Minibinder design against an Ottowia single-stranded DNA-binding protein

The target was single-stranded DNA-binding protein from Ottowia.

Target sequence: MASTNMAVLTGYLGTDPEKRYFPDGTPQTTFRMGTTERWKDKNTGEPKSHTEWHNIVTQKGTAEFAATYLKKGDSVQVIGKLRTRKWTDRNGVDRYTTEIRSSDVQSLERKPADKAAPTTPPPQEEAPPEVSPDTRGFADMDDDLPF

Starting binder: DDDEEYDRAFDAAWEAAQAYYQSGDEEALERALRRAGRLNLGEVAYDALWIFGNEAGDPELMRAFERRFERFYRR

Structure prediction before any mutation:
């Protein structure tokens, strides 16, 4: 009997990866990524959004990559298998947590040159996962942001 | 095969995390970490503890997991 268990997720890291190195140098890296849907309320026209958060488990080479190159706000694609596990909170409520055991993790950020040296401009991260916030930051800073 | 050992190590750490979370069962946690280390799957056990602690939203639990893991792994 054949089955397929595969998730393909494209989204953004919500926090820096949790990084840990074993004494032999082996990296241990886990992160959460968000995938966001956006739409308009049919009745009011107001923008609406929903973000799903996913627990990403990495292995060996993928863990090394994530530990070295990924940071909060980076755009990322993950391919992996879903696994759901049950736990019970202190109020006796059963909860279910799903993780993605990744087989592939790929940064979708700009070329490494954007991160090759500390000489890069102050980091607005032009390809960030965020919707452009130009409506607020610029207006508040007075017209001509220097530079 | 490799998937099966991975899942067993992850599951064992997950169950130990729950036992510690509910009742402070330190021995279960140490057993799961020791087993994972013998299988060369310590990173898998840490993944399970990290995910559990983050989902439970308990920073003191996270610190307890890390202290136990460091103690065991340094062997």
């Amino acid at each position: 009997m054949a089955s397929t268990n595969m998730a393909v997720l494209t989204g953004y890291l919500g926090t820096d990866p949790e990084k840990r190195y074993f004494p032999d140098g082996t990296p241990q890296t886990t992160f959460r990524m968000g995938t966001t849907e956006r739409w308009k309320d049919k009745n009011t026209g107001e923008p609406k959004s929903h973000t799903e958060w996913h627990n990403i488990v990495t292995q060996k080479g993928t863990a090394e990559f994530a530990a070295t190159y990924l940071k909060k706000g980076d755009s990322v694609q993950v391919i992996g298998k879903l696994r759901t596990r049950k736990w019970t909170d202190r109020n006796g409520v059963d909860r279910y947590t799903t993780e993605i055991r990744s087989s592939d993790v790929q940064s979708l950020e700009r070329k490494p040159a954007d991160k090759a040296a500390p000489t890069t401009p102050p980091p607005q991260e032009e390809a960030p996962p965020e919707v452009s916030p130009d409506t607020r930051g610029f207006a508040d800073m007075d017209d001509d942001l220097p530079f | 095969d490799d998937d099966e050992e991975y899942d067993r190590a992850f599951d064992a750490a997950w169950e130990a995390a729950q036992a510690y979370y509910q009742s402070g069962d330190e021995e279960a946690l140490e057993r799961a970490l020791r087993r994972a280390g013998r299988l060369n799957l310590g990173e898998v056990a840490y993944d399970a503890l990290w995910i559990f602690g983050n989902e439970a939203g308990d920073p003191e639990l996270m610190r307890a997991f890390e202290r136990r893991f460091e103690r065991f792994y340094r062997r």

All structures and binding effects here were computed rather than measured, and the predictions may be mistaken.

For the Tyr21→Val and Phe69→Val variant, binding to the target probably deteriorated sharply. In the starting binder, Tyr21 on helix 1 lay against the target's Trp87, Asp89 and Arg90, while Phe69 on helix 4 rested on its Arg20 and Phe22. The variant could not be placed reliably on the target. Valine may have been too short to replace these rings, though neither swap was tested alone.

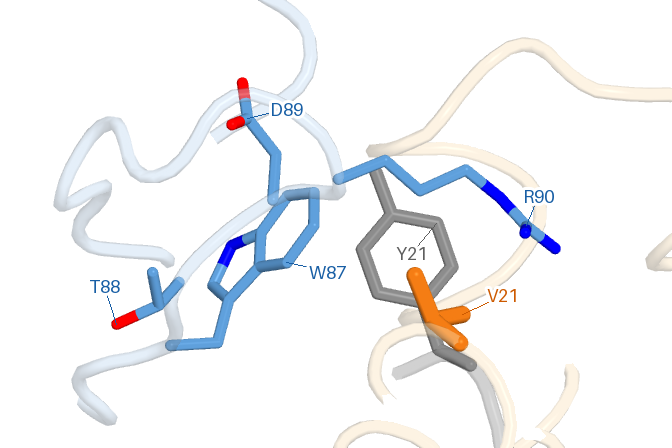
Tyr21→Val beside target Trp87, Asp89 and Arg90, with the old side chain gray, the new one orange and target residues blue. Only one of the repeated predictions is pictured each time, with dashes for its possible hydrogen bonds; only those that persist from model to model count as bonds in the text.

The second design put Gln22→Leu and Glu55→Ala in the binder, and was predicted to weaken binding greatly. Gln22 on helix 1 had hydrogen-bonded to the target backbone at Thr88 and Asp89. Glu55 on helix 3 had formed a salt bridge with target Arg32, hydrogen-bonded to Thr97 and leaned on Trp87. Neither new side chain could make such polar bonds, and no trustworthy complex emerged to show which loss mattered.

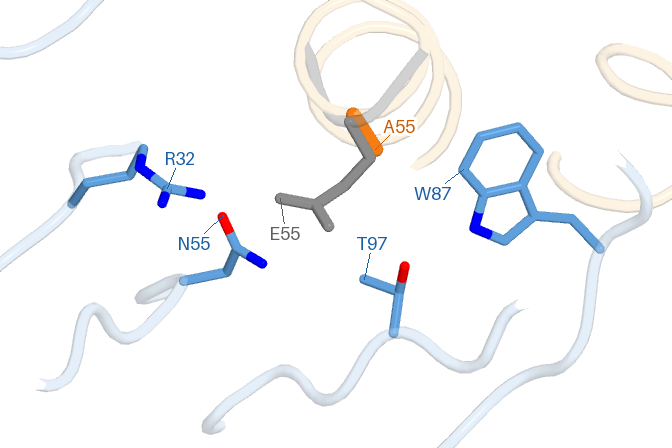
Glu55→Ala laid onto the earlier pose, with target Arg32, Asn55, Trp87 and Thr97.

When Asp47→Glu was introduced into the running best, still the starting binder, predicted binding declined. Asp47 on helix 3 had hydrogen-bonded to target Gln28 and Thr30 and touched Val57. The longer glutamate kept Val57 but traded those bonds for a salt bridge with Arg101, close to the like charge of target Glu99. The binder shifted, and its Asp3 lost its salt bridges to target Lys81 and Arg101. The extra length apparently carried the charge to a less suitable spot.

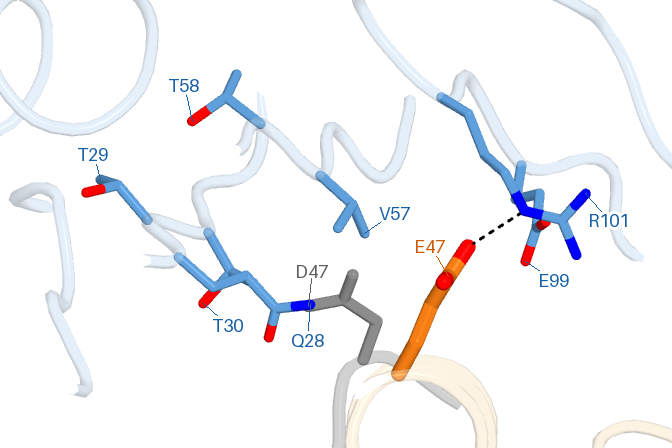
Asp47→Glu among target Gln28, Thr30, Val57, Glu99 and Arg101.

For the Asp11→Asn and Phe69→Tyr variant, binding probably fell steeply. The first swap removed the charge with which helix 1 paired with target Arg85, and the second added a hydroxyl to the ring lying on Arg20 and Phe22. With no dependable model of the complex, either change could have been responsible.

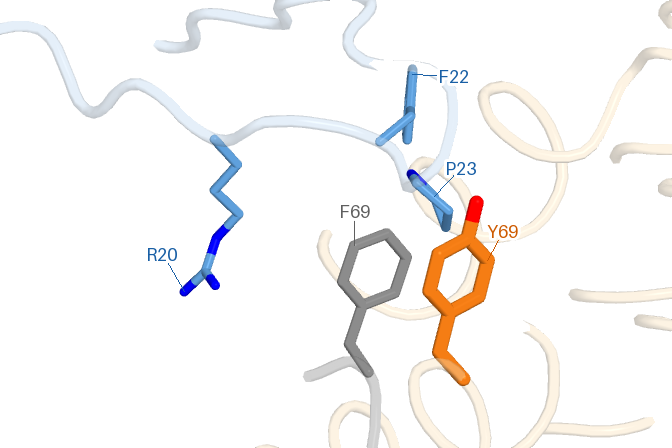
Phe69→Tyr near target Arg20, Phe22 and Pro23.

Next came Asp7→Phe and Tyr46→Phe in the binder, with weaker binding predicted. Asp7 on helix 1 had formed salt bridges with target Arg83 and Arg85, whereas phenylalanine merely lay against Arg83. On helix 3, Tyr46 had rested on target Arg20 and Gln28, but Phe46 only grazed Gln28 as the binder moved. Both swaps took polar groups away from arginine-rich surfaces, a plausible shared cause.

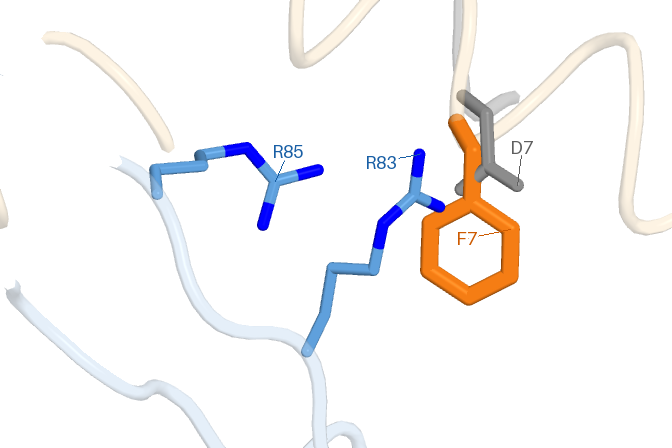
Asp7→Phe with target Arg83 and Arg85, the old binder laid onto the new pose.

When Tyr46→Asp alone was introduced into the running best, modelled binding dropped markedly. The aspartate gained a salt bridge with target Arg20 but no longer touched Gln28. The binder settled differently, and its Tyr73 left target Phe22. An opposite charge seemed a poor substitute for the broad surface of the tyrosine ring.

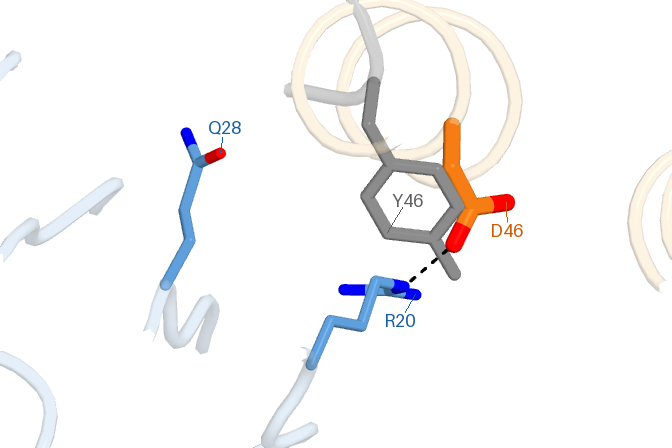
Tyr46→Asp beside target Arg20 and Gln28.

For the Tyr73→Phe variant, binding probably worsened. Tyr73, in the loop near the binder's C-terminus, had lain on target Phe22, while phenylalanine just brushed Pro23. Binder Phe69 also came off target Arg20, and binder Gln18 lost its hydrogen bond to the Thr88 backbone. In this arrangement, the hydroxyl may have helped hold the ring in place.

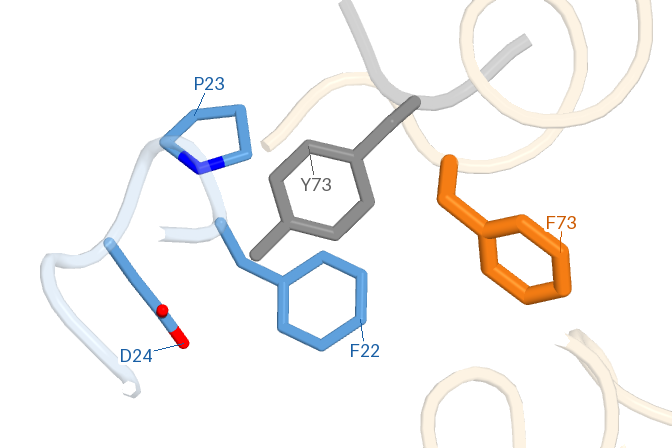
Tyr73→Phe near target Phe22, Pro23 and Asp24.

The eighth design carried Asp47→Phe in the binder, which was expected to weaken binding. The ring touched target Thr30 and Val57 but could not reproduce the aspartate's hydrogen bonds. The binder shifted, pulling its Glu43 and Tyr46 off target Gln28 and its Tyr73 off Phe22. As with glutamate, a larger side chain here seemed to disturb the neighbouring contacts.

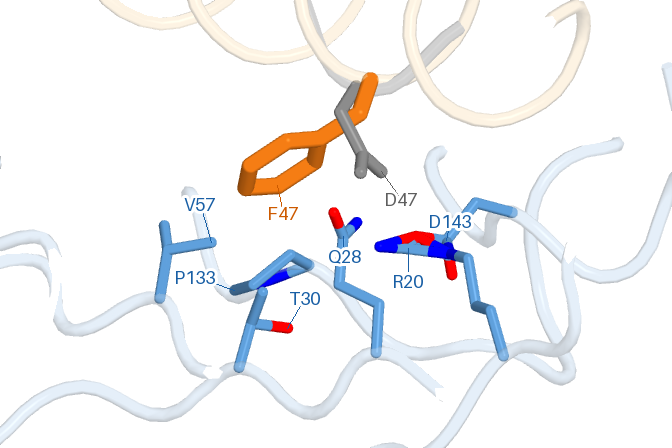
Asp47→Phe with target Arg20, Gln28, Thr30 and Val57, the old binder laid onto the new pose.

When Asp47→Asn was introduced into the running best, predicted binding improved. Asparagine kept the hydrogen bond to target Gln28 and the contact with Val57, giving up the bond to Thr30. On helix 1, Tyr6 gained a hydrogen bond to target Glu99 and Asp7 a salt bridge to Arg101, although binder Gln18 lost its bond to Thr88 and Phe69 left Arg20. Removing the charge without adding bulk may have suited a site not far from the acidic Glu99. This design became the running best.

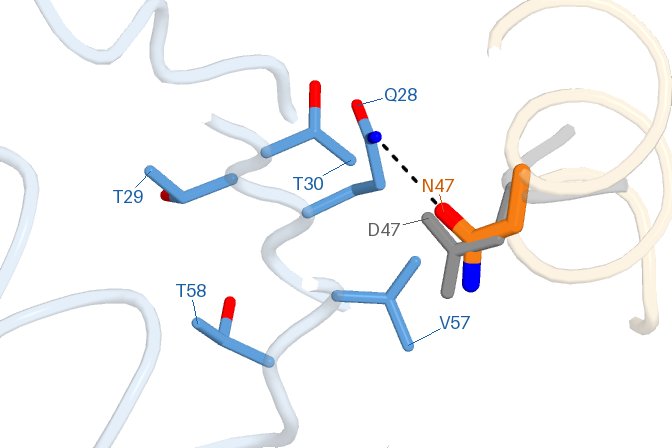
Asp47→Asn beside target Gln28, Thr30 and Val57.

For the Glu43→Arg, Ile51→Met and Glu55→Lys variant, binding probably deteriorated severely. All three positions lay on helix 3, which changed its seating. Position 43 left target Phe22, Thr26 and Gln28 for Asp24, and position 51 left Asn55 and Glu99 for Phe22. Lys55 still touched target Trp87, but the salt bridge to Arg32 and hydrogen bonds to Asn55 and Thr97 were gone. Repulsion from Arg32 was one possible cause among the three swaps.

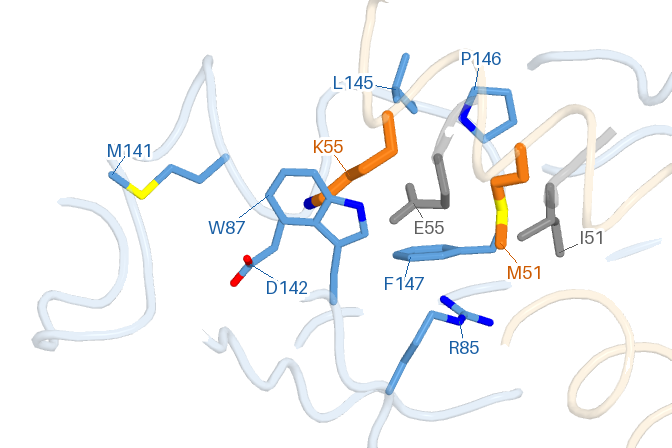
Glu55→Lys and Ile51→Met with target Arg85, Trp87 and C-terminal residues including Met141 and Phe147.

Another design combined Ile51→Arg and Asn54→Asp in the binder, for a large predicted loss of binding. Ile51 had nestled against target Asn55 and Glu99, while Asn54, a turn further along helix 3, had only skimmed Arg32 and Asn55. Although the new charges looked complementary to Glu99 and Arg32, no convincing complex was found. A long, charged arginine may have fitted badly in the isoleucine's space, but it was not tested separately.

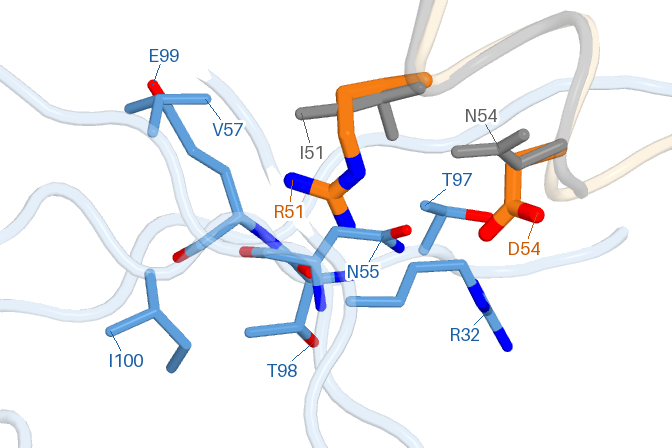
Ile51→Arg and Asn54→Asp laid onto the earlier pose, with target Arg32, Asn55, Val57 and Glu99.

When Gly42→Trp was introduced into the running best, computed binding declined. Gly42 on helix 3 had hardly reached target Phe22, whereas tryptophan lay against both Phe22 and Pro23. Nothing was seen to be lost elsewhere, so the contacts did not explain the result.

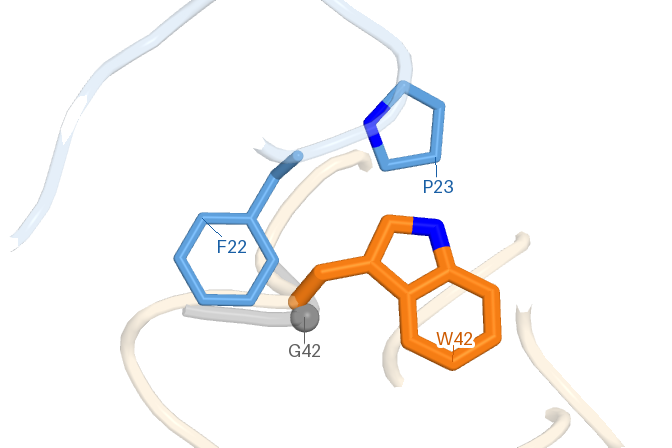
Gly42→Trp beside target Phe22 and Pro23.

For the Asn54→Glu, Phe72→Lys and Tyr73→Lys variant, binding probably suffered heavily. In the running best, Phe72 on helix 4 and Tyr73 both lay on target Phe22, and Tyr73 also hydrogen-bonded to Arg20. Lys72 made no lasting contact, Lys73 only brushed the target's Tyr21 and Pro23, and Glu54 remained marginal at Arg32. Stripping the aromatic cover from Phe22 was a likely contributor, though the swaps could not be separated.

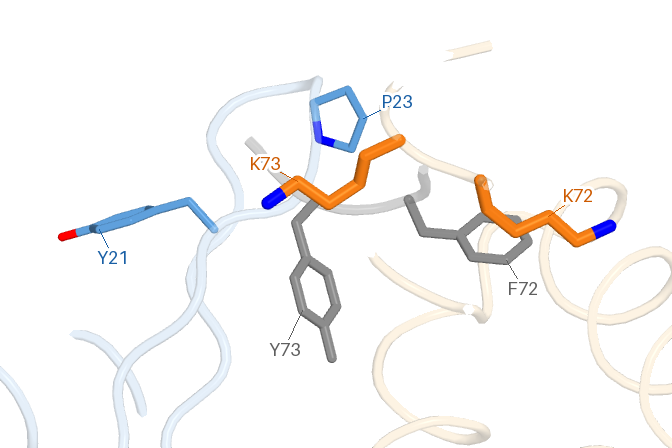
Tyr73→Lys and Phe72→Lys with target Tyr21 and Pro23, the old binder laid onto the new pose.

The fourteenth design placed Tyr46→Leu in the binder, and was predicted to bind far more weakly. Tyr46 had by now been hydrogen-bonding to target Arg20 and touching Phe22 and Gln28. Leucine kept only Phe22, and binder Trp50 lost contact with target Arg32 and Asn55. Together with the aspartate and phenylalanine variants, this suggested that the site favored tyrosine's combination of a flat ring and a polar tip.

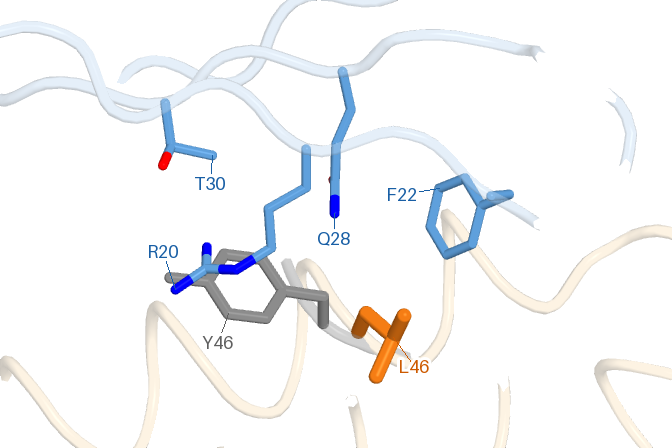
Tyr46→Leu among target Arg20, Phe22, Gln28 and Thr30.

When Tyr21→Lys, Glu55→Ile and Phe69→Leu were introduced into the running best, predicted binding fell sharply. The swaps removed the ring lying on target Trp87 and Arg90, the acid paired with Arg32 and the ring on Phe22. The binder's placement became uncertain. Each position had already figured in an unfavorable combination, but none had been changed alone.

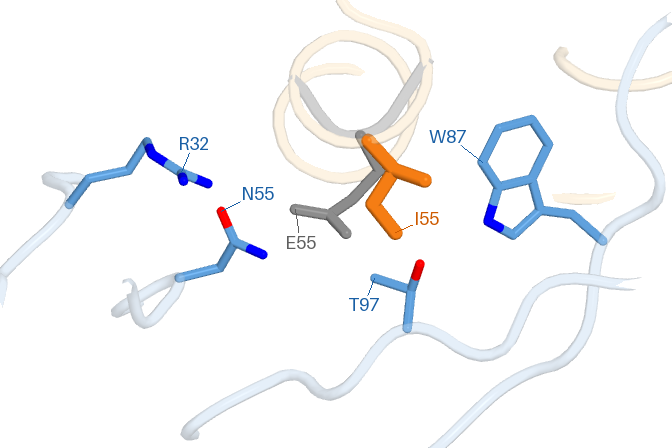
Glu55→Ile laid onto the earlier pose, with target Arg32, Asn55, Trp87 and Thr97.

For the Asp3→Glu, Glu43→Pro and Asn47→Ala variant, binding probably improved. Glu3 on helix 1 kept the salt bridge to target Lys81 but not that to Arg101. Pro43, near the start of helix 3 where proline is often tolerated, lay against target Arg20, Tyr21, Phe22 and Gln28, and its backbone hydrogen-bonded to Gln28. Ala47 touched only Val57, so a side-chain hydrogen bond was apparently dispensable there.

The binder shifted, bringing its Asn40 onto target Pro23 and its Val44 onto Phe22, while its Tyr46 left Gln28. Compact side chains may have let helix 3 sit more snugly, though no single swap could be credited. All three were carried into the new running best.

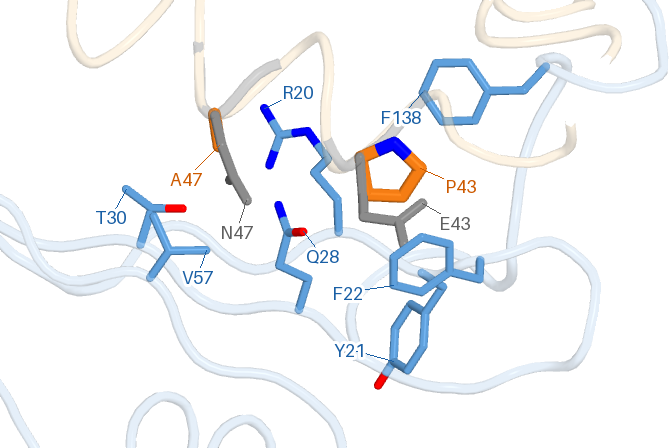
Glu43→Pro and Asn47→Ala with target Arg20, Tyr21, Phe22, Gln28 and Val57, the old binder laid onto the new pose.

A further design made Arg38→Phe, Glu55→Arg and Asp58→Lys in the binder, with much weaker binding expected. Arg38 on helix 2 had no stable contact with the target. Glu55 and Asp58, the latter in the loop after helix 3, had paired with target Arg32 and Arg90 respectively. No credible complex resulted, plausibly because both salt bridges had become pairs of like charges.

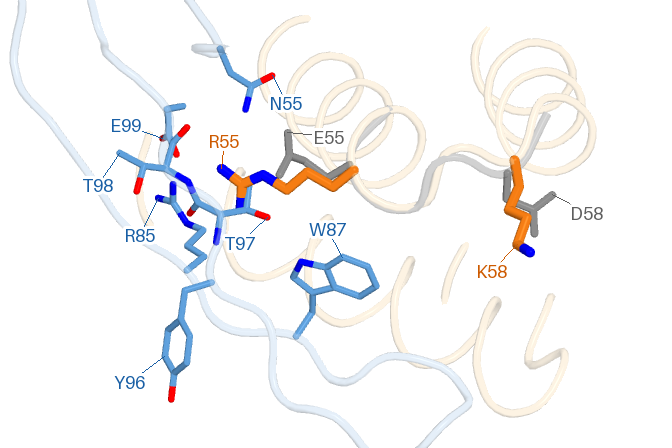
Glu55→Arg and Asp58→Lys laid onto the earlier pose, with target Asn55, Arg85, Trp87, Thr97 and Glu99.

When Gln22→Leu and Tyr73→Phe were introduced into the running best, predicted binding improved, and both swaps were kept. Leu22 gave up the hydrogen bonds to the target backbone at Thr88 and Asp89 and instead lay against Arg90, whose long side chain offers some nonpolar surface. Binder Trp50 lost its contacts with target Thr15 and Glu18.

Position 73 had no steady contact before or after the swap, which may be why the change that had cost predicted binding in the starting design was now tolerated. Leucine's acceptance also cast suspicion on Glu55→Ala in the second design, although the rest of the binder had changed since.

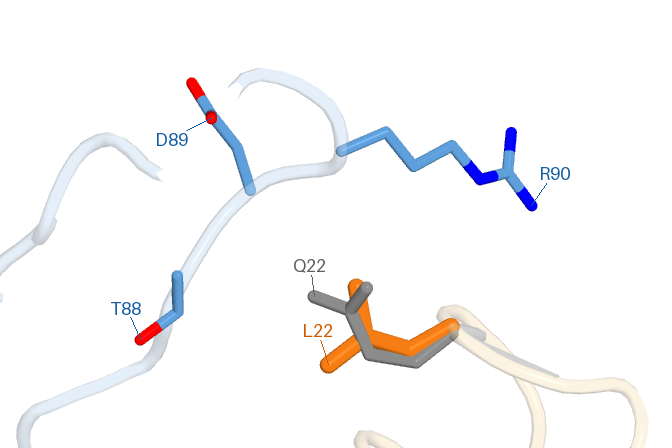
Gln22→Leu with target Thr88, Asp89 and Arg90, the old binder laid onto the new pose.

This design was the best overall, with a confidently modelled interface and much better predicted binding than the start. It carried Asp3→Glu, Gln22→Leu, Glu43→Pro, Asp47→Ala (by way of asparagine) and Tyr73→Phe.

Final binder: DDEEEYDRAFDAAWEAAQAYYLSGDEEALERALRRAGRLNLGPVAYAALWIFGNEAGDPELMRAFERRFERFFRR

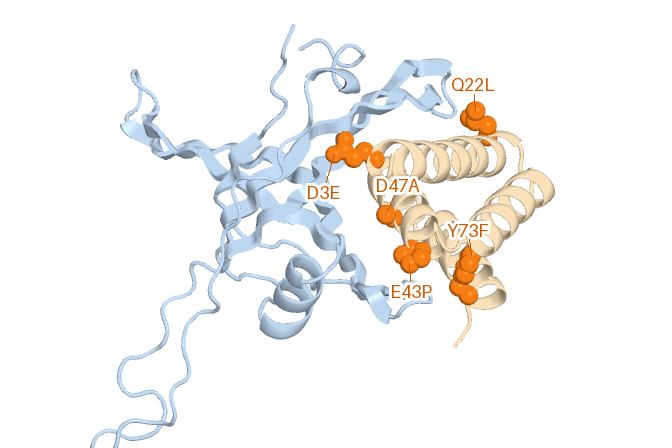
The whole final complex, with the target pale blue, the binder pale orange and side chains that differ from the start as orange spheres.

The predictions favored acidic side chains facing the target's basic residues: binder Glu3 at Lys81, Asp7 and Asp11 at Arg83 and Arg85, Glu55 at Arg32, Asp58 at Arg90 and Glu66 at Arg20. Every design that replaced Glu55 fared much worse, though always with other swaps present. Aromatic residues supplied much of the packing, with binder Trp14, Tyr21 and Phe52 around target Trp87, Tyr6 and Phe10 at Glu99, Trp50 over Thr30 to Arg32, and Tyr46 and Phe69 at Arg20. Several of these were never varied, so their importance was inferred from the models alone.

The single swaps most clearly favored tyrosine at binder position 46 and a small, uncharged residue at 47, facing target Val57. Combined swaps supported proline at 43 and leucine at 22, and keeping isoleucine at 51. The predictions argued against bulk at 42 or 47, positive charge opposite the target's arginines, and the loss of the rings at 21 and 69.